Designing a minibinder against a barstar domain protein

The starting design is a helical minibinder of 93 residues. It lays its first and third helices against the target, a barstar (barnase inhibitor) domain-containing protein from Intrasporangiaceae.

Starting design: DIEREFAKELVRIFREYKRNGSGNVLDKFKEALKEFLKNGIDPEIFYKFIEKAPKGLGFSDSTAEQFLKAYQEFLKEHRDDRGDRRDERRERR

Target: MRVLNDRVDLDGLIADAVEEGRQVQVIPGRATKQATLEAFSQELNFPEWFGMNLDALADCLDTLARESEGEWEIVWDGIAELRRDDPRAAAGIESILRELNDEHPKVHVTLINR

Computed backbone of the complex, before any changes:
Amino acid sequence: MRVLNDRVDLDGLIADAVEEGRQVQVIPGRATKQATLEAFSQELNFPEWFGMNLDALADCLDTLARESEGEWEIVWDGIAELRRDDPRAAAGIESILRELNDEHPKVHVTLINR
Amino acid sequence: DIEREFAKELVRIFREYKRNGSGNVLDKFKEALKEFLKNGIDPEIFYKFIEKAPKGLGFSDSTAEQFLKAYQEFLKEHRDDRGDRRDERRERR
Repeated sequence: MRVLNDRVDLDGLIADAVEEGRQVQVIPGRATKQATLEAFSQELNFPEWFGMNLDALADCLDTLARESEGEWEIVWDGIAELRRDDPRAAAGIESILRELNDEHPKVHVTLINR
Repeated sequence: DIEREFAKELVRIFREYKRNGSGNVLDKFKEALKEFLKNGIDPEIFYKFIEKAPKGLGFSDSTAEQFLKAYQEFLKEHRDDRGDRRDERRERR
């Protein structure tokens, strides 16, 4: 898992990942835990029964990683607001994403601190 | 690298469509292809990227096919323009 600053060339990062054959999903930054979980659910097409909590996020991400046949790039773009306004939720989500990448080397994770 | 800069422009267009579903995104896509040609970049070199990028960005197969069809239509229009100049030889006899 890598953490980049606000000067990242996001469109270049995406183009490079697509050239390498990766699926790329960009998760937009949100101000609250629930809005952040909603963004993950929408961008990664979680099932409607998604429980809207961190344990459910971890389970859905693990399922996505196990069922994927190719490499993925998950980009959480705009983590600064949640880190400021709900640091416990931000740390929990960051820990889940780090563990996802550690357990599934074909799932690449990028955080953009902006 | 000019080719990488145009790949980035295609990424912007595809992501704009994914966020907004705007009806003018296909027009923006065609305008980008025209700009590639104006800058001396043969649009055909992006064929593999255009096949991969919509799926790599999570579009449905139906939406990915829309972009591929628009690209193929652009290439046909470009060939038809060149074809008019080339086919002059048949008529000069």

On binder helix 1, R4 forms salt bridges with target D9 and D16, K8 with target D9, and R12 and R15 with target D11. Among these charges, binder V11 rests against target D11, I14 and A15. On helix 3, F49 covers target V18 and E19, K52 hydrogen-bonds to the backbone of target E19, and G56 makes a backbone-to-backbone hydrogen bond with target V24.

All structures and outcomes here are computed, with a prediction model's score for the interface standing in for laboratory measurement. Mutations are always in the binder, and each mutant is built from, and compared with, the current lead.

1. Q: What do K8T, V11R, K18R and G58S do to the starting design? A: They make it far inferior by the score. The model finds no reliable pose, so any explanation rests on the old contacts. Threonine cannot keep the salt bridge to target D9, and arginine puts a long, charged chain where valine meets target I14 and A15.

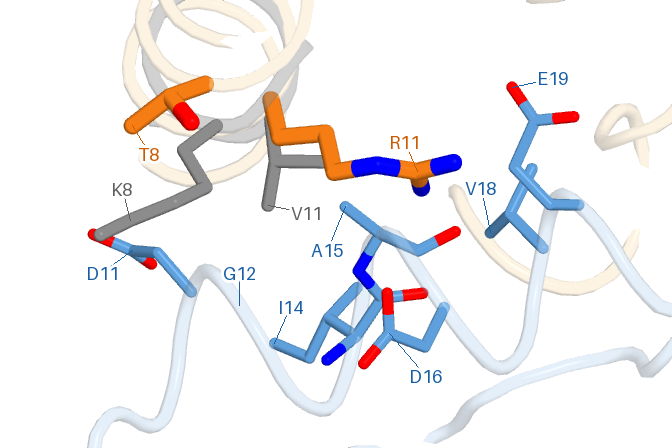
V11R and K8T are overlaid on the earlier pose near target D11, I14 and A15, with old side chains gray, new ones orange and target residues blue. In every panel, a dashed line is a polar contact in that particular model; the text goes by what most predictions agree on, which may be fewer bonds.

2. Q: How about K8Y with V11N? A: This pair is also far inferior by the score, and its placement is uncertain. It removes the charge facing target D9 and makes the contact with target I14 and A15 polar. Either loss could be responsible.

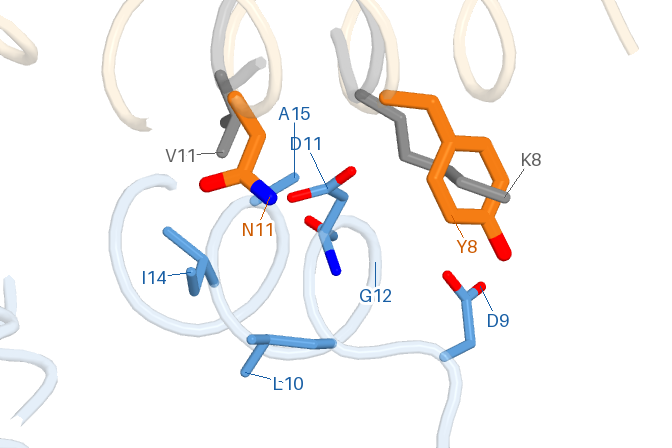
V11N and K8Y are laid onto the earlier pose beside target D9, D11, I14 and A15.

3. Q: What follows from R12N, K18A, A53M and K55Q? A: By the score, the mutant is far inferior. It cannot be placed with confidence. Binder R12 gives up a salt bridge to target D11, a plausible cost, while the other three original residues only graze the target.

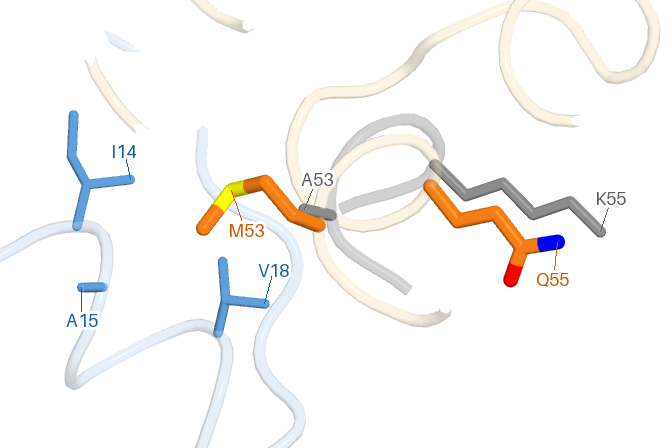
A53M and K55Q appear with target I14, A15 and V18.

4. Q: How do K8H, F49Y, A53M and G56D fare together? A: They leave the score about level. Binder H8 trades the salt bridge to target D9 for a hydrogen bond, and Y49 hydrogen-bonds to target E19 but leaves target V18. Binder D56 keeps the backbone bond and reaches that valine, while M53 makes no lasting contact. Gains and losses may cancel.

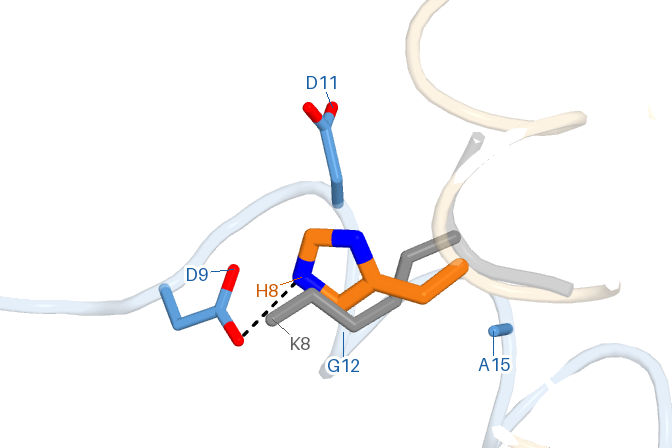
K8H is shown among target D9, D11, G12 and A15.

5. Q: What happens with A7V and A53M? A: The score is essentially unchanged. Binder V7 only brushes target A15 and E19. This time M53 does settle against target V18, but the extra nonpolar contact brings no clear net benefit.

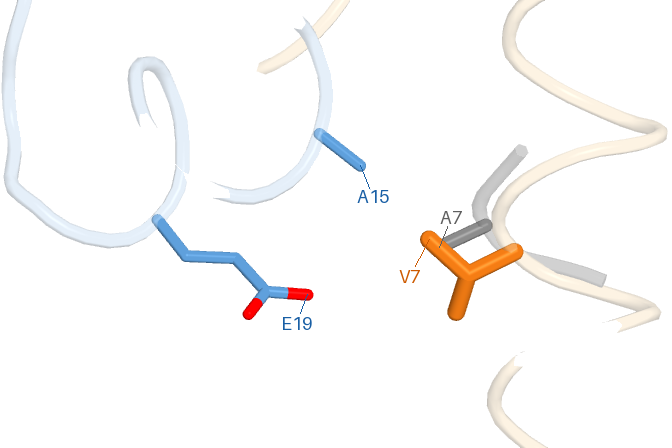
A7V is shown beside target A15 and E19.

6. Q: Where do F49M and K52F leave the design? A: It is inferior by the score. No dependable pose emerges. Both original residues meet target E19, and replacing lysine with phenylalanine may suit that acidic neighborhood poorly, although the two mutations cannot be separated.

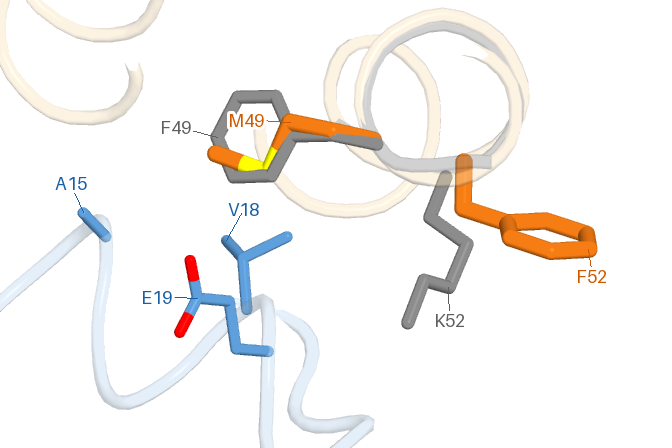
F49M and K52F appear with target A15, V18 and E19.

7. Q: And K8H with K52L? A: The score ranks this mutant inferior. Binder H8 again hydrogen-bonds to target D9, while L52 loses the bond to the target E19 backbone and just skims target V18. Since K8H is tolerated in mutant 4, suspicion falls on the leucine, whose side chain cannot donate a hydrogen bond.

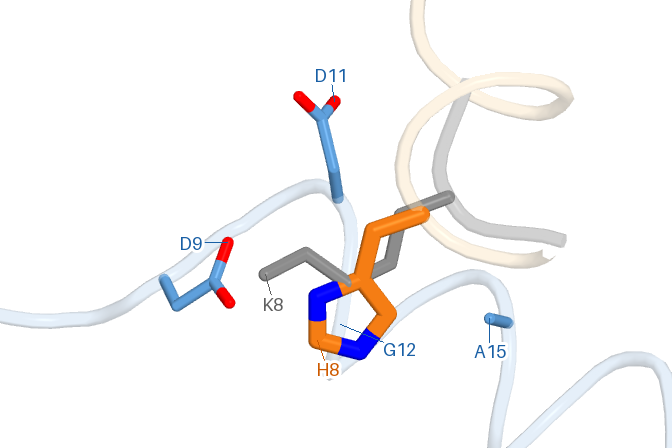
K8H is drawn with target D9, D11 and G12.

8. Q: What comes of A53L and A70L? A: The pair is superior by the score, and both mutations pass into the current lead. Binder L53 packs against target V18, which alanine scarcely reaches, while L70 on helix 4 has no persistent target contact. Better nonpolar packing is a reasonable inference, but methionine reaches the same valine in mutant 5 without a gain, so side-chain shape or an indirect effect of A70L may matter.

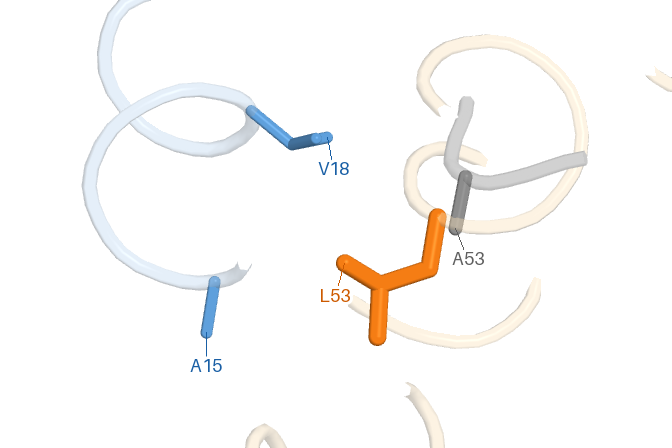
A53L is shown next to target A15 and V18.

9. Q: How does the lead respond to K52Q, K55Y, G56N and G58L? A: The result is far inferior by the score. Binder Q52 loses what is, in this lead, only a light touch on target V18 and E19. Yet N56 keeps the backbone bond and adds packing with target V18 and Q23, L58 meets target Q25, and R15 gains target L10. The contacts do not explain so large a drop.

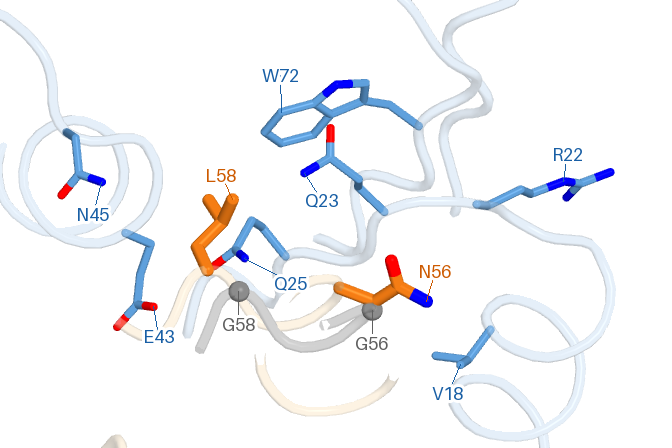
G56N and G58L appear with target V18, R22, Q23 and Q25.

10. Q: What is the effect of L53D and L57D? A: They yield a far inferior design by the score. Its pose is unresolved. In the lead, L53 lies against target V18, and L57 sits at the edge of target I14, V24 and Q25. Aspartates would probably be costly to bury on this largely nonpolar patch.

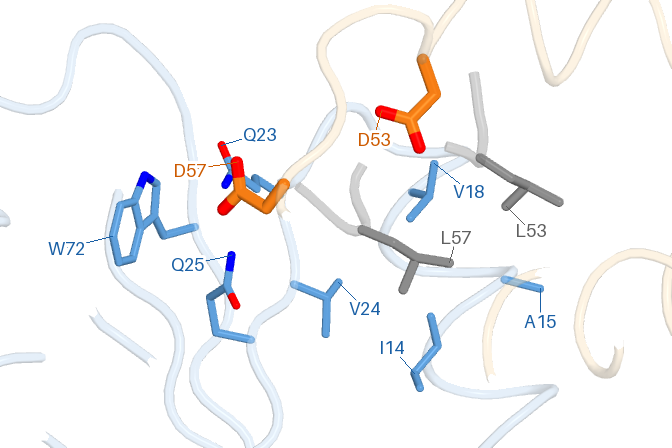
L53D and L57D are superimposed on the earlier pose near target I14, V18 and V24.

11. Q: What about A7T, K8V, F49N and L57V? A: By the score, this combination is inferior. Binder T7 gains packing with target A15, but N49 and V57 shed faint contacts with target E19 and Q25, respectively. Binder V8 still touches target D11 and G12 but cannot pair with target D9, which suggests that packing alone is a poor substitute for a polar partner there.

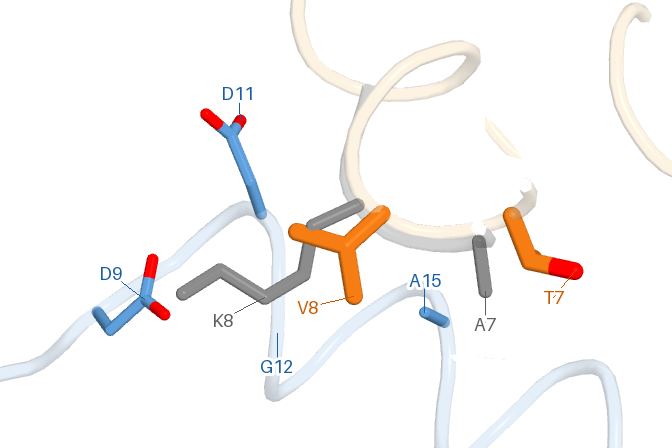
K8V and A7T are drawn with target D9, D11, G12 and A15.

12. Q: How do R12S, K18F, K55R and G56K turn out? A: The mutant is inferior by the score. Binder K56 retains the backbone bond, spreads across target V18, G21, R22 and Q23, and hydrogen-bonds to the target G21 backbone. Binder F18 loses a glancing contact with target Q25, while S12 and R55 stay marginal. The added contacts leave the decline unexplained.

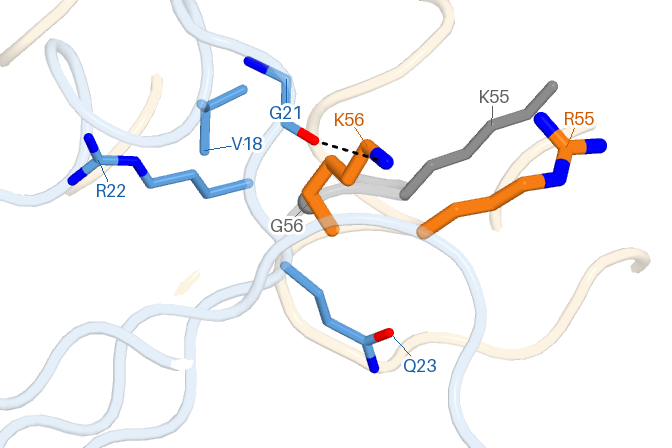
G56K and K55R are shown with target V18, G21, R22 and Q23.

13. Q: What do R4K, A7S, R12K and L53I bring? A: This mutant is superior by the score and becomes the current lead, with all four retained. The mutated positions keep their contacts: K4 still pairs with target D16, I53 packs against target V18, and S7 and K12 remain peripheral. The unchanged binder K52, however, now lies closely against target V18 and E19. A subtle shift in seating may be responsible, with no single mutation identifiable as the cause.

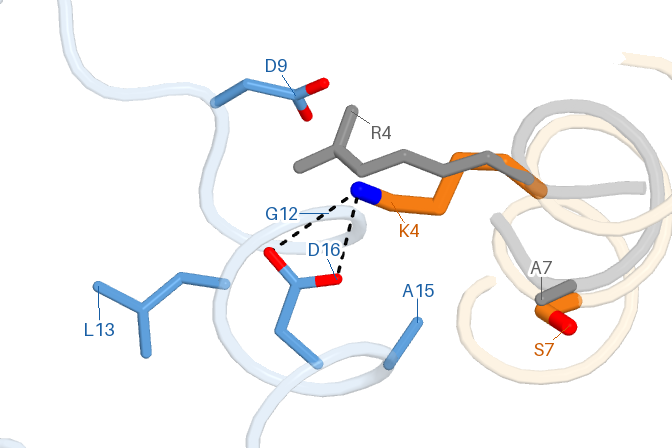
R4K and A7S appear alongside target G12, A15 and D16.

14. Q: What results from G56Y and G58Y? A: The score rates the pair far inferior. The model cannot settle on a placement. The glycines lie along the target strand from Q23 to Q25, where two aromatic rings may crowd the backbone bond to target V24 or restrict the binder's loop. Aspartate, asparagine and lysine at position 56 all preserve that bond, so it does not strictly need glycine.

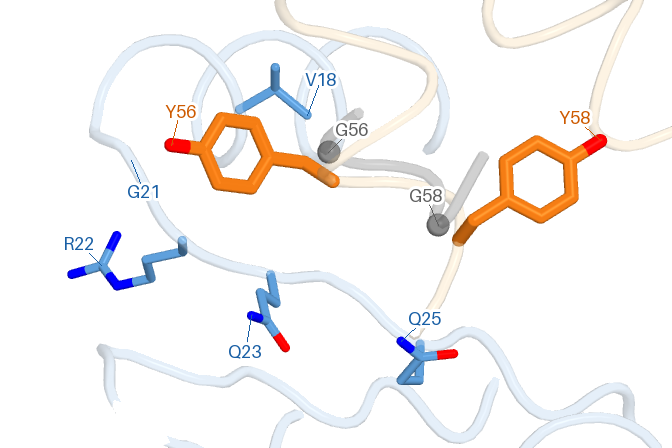
G56Y and G58Y are drawn near target V18, Q23 and Q25.

15. Q: How does a mutant with R15F, K18Y, G56Y and L57W compare? A: It is far inferior by the score, with no trustworthy pose. Phenylalanine cannot reproduce the salt bridge from binder R15 to target D11, and the hydrogen bond that K18 makes to target Q25 in this lead is at risk. Bulk near the target strand may add to the cost.

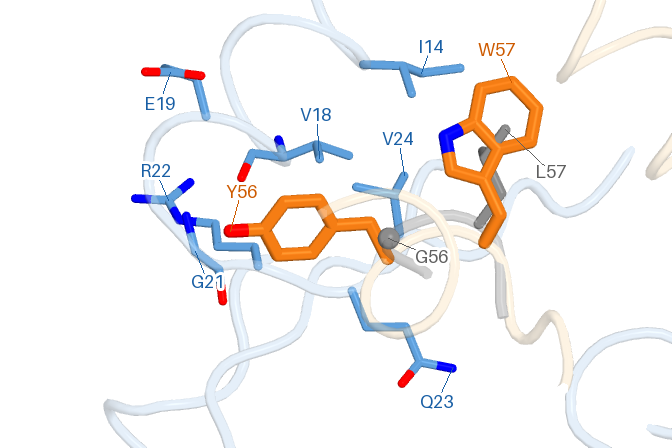
G56Y and L57W are overlaid on the earlier pose beside target I14, V18, Q23 and V24.

16. Q: What do K4L and K18N do? A: Together they are far inferior by the score. Binder L4 loses the salt bridge to target D16, and N18, perhaps too short, loses the hydrogen bond to target Q25. Binder K52 also gives up its packing with target V18 and E19 and its bond to the latter's backbone, suggesting that helix 1 helps to position helix 3.

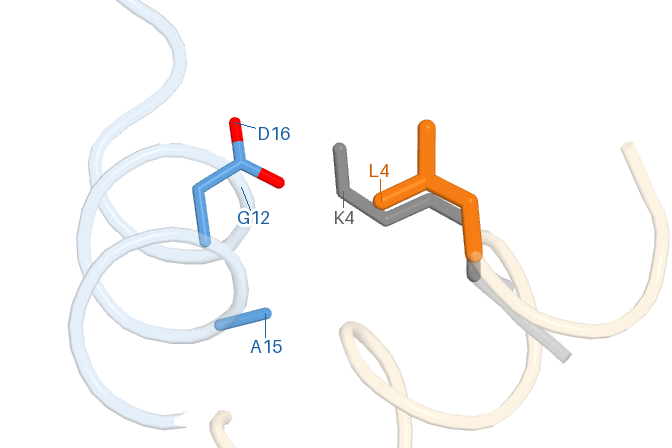
K4L is shown with target G12, A15 and D16.

17. Q: How do K4R and F49K fare? A: They are superior by the score, and both join the current lead. Binder R4 maintains the salt bridge to target D16. Binder K49 forms a new one with target E19, which phenylalanine only grazes in the preceding lead, and S7 gains a hydrogen bond to the same glutamate. Giving that acid two polar partners probably helps, though neither mutation is tested alone.

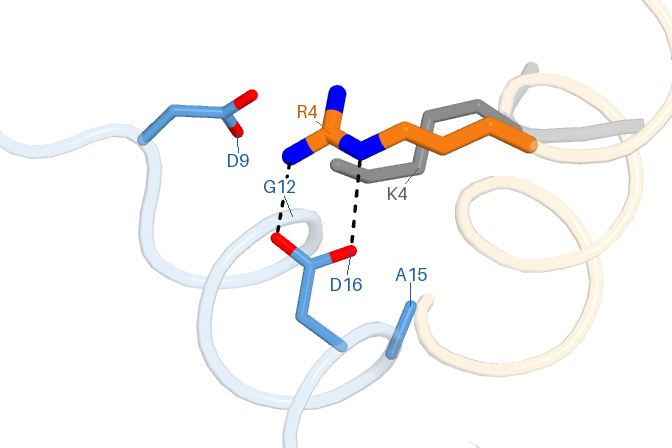
K4R is drawn among target D9, G12, A15 and D16.

18. Q: What happens with S7G, K18R, R19K and I53L? A: The mutant comes out far inferior by the score. Binder G7 has no hydroxyl to offer target E19, and R18 fails to keep the bond to target Q25 despite retaining the charge. Binder L53 still meets target V18, and position 19 makes no stable contact either way. The two lost hydrogen bonds are the likeliest explanation.

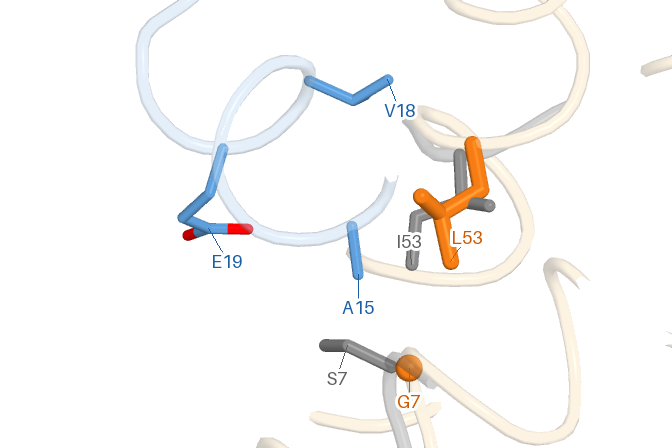
I53L and S7G appear with target A15, V18 and E19.

The best design overall is mutant 17, which is far superior to the start by the score and has a confidently predicted interface. It carries A7S, R12K, F49K, A53I and A70L, with position 4 restored to arginine.

Final design: DIEREFSKELVKIFREYKRNGSGNVLDKFKEALKEFLKNGIDPEIFYKKIEKIPKGLGFSDSTAEQFLKLYQEFLKEHRDDRGDRRDERRERR

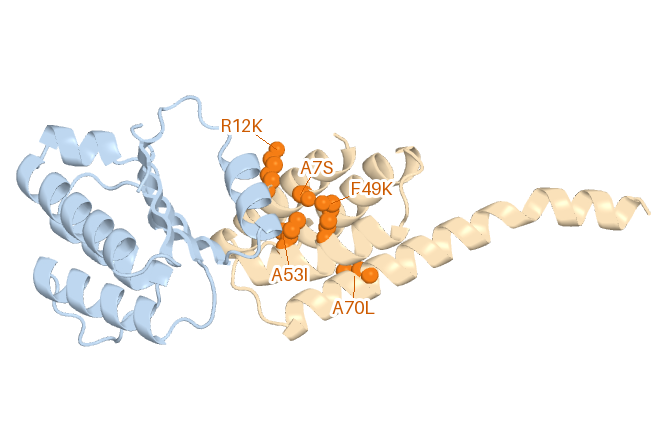
The whole final complex shows the target in pale blue and the binder in pale orange, with side chains that differ from the start as orange spheres.

What does this target want from a binder? The predictions favor positive side chains facing its row of acids: arginine or lysine at binder position 4 for target D16, K8 for target D9, R15 for target D11, and K49 for target E19. Histidine appears tolerable at position 8, where it keeps a hydrogen bond. Further hydrogen bonds run from binder S7 to target E19, from K52 to that residue's backbone, and from K18 to target Q25.

Between these polar contacts, the predictions favor aliphatic side chains: binder V11 against target I14 and A15, and isoleucine or leucine at position 53 against target V18. Glycine is enough at binder position 56, where the backbone bonds to target V24.

Because the mutations come in groups, the cautions are inferences. Predicted binding tends to suffer when the salt bridges of helix 1 are removed, when polar or charged residues replace the aliphatic ones at binder positions 11, 53 and 57, or when aromatic rings fill positions 56 to 58. Extra contacts along the target strand do not by themselves signal a gain, and even swapping lysine for arginine deserves care where a specific hydrogen bond is at stake.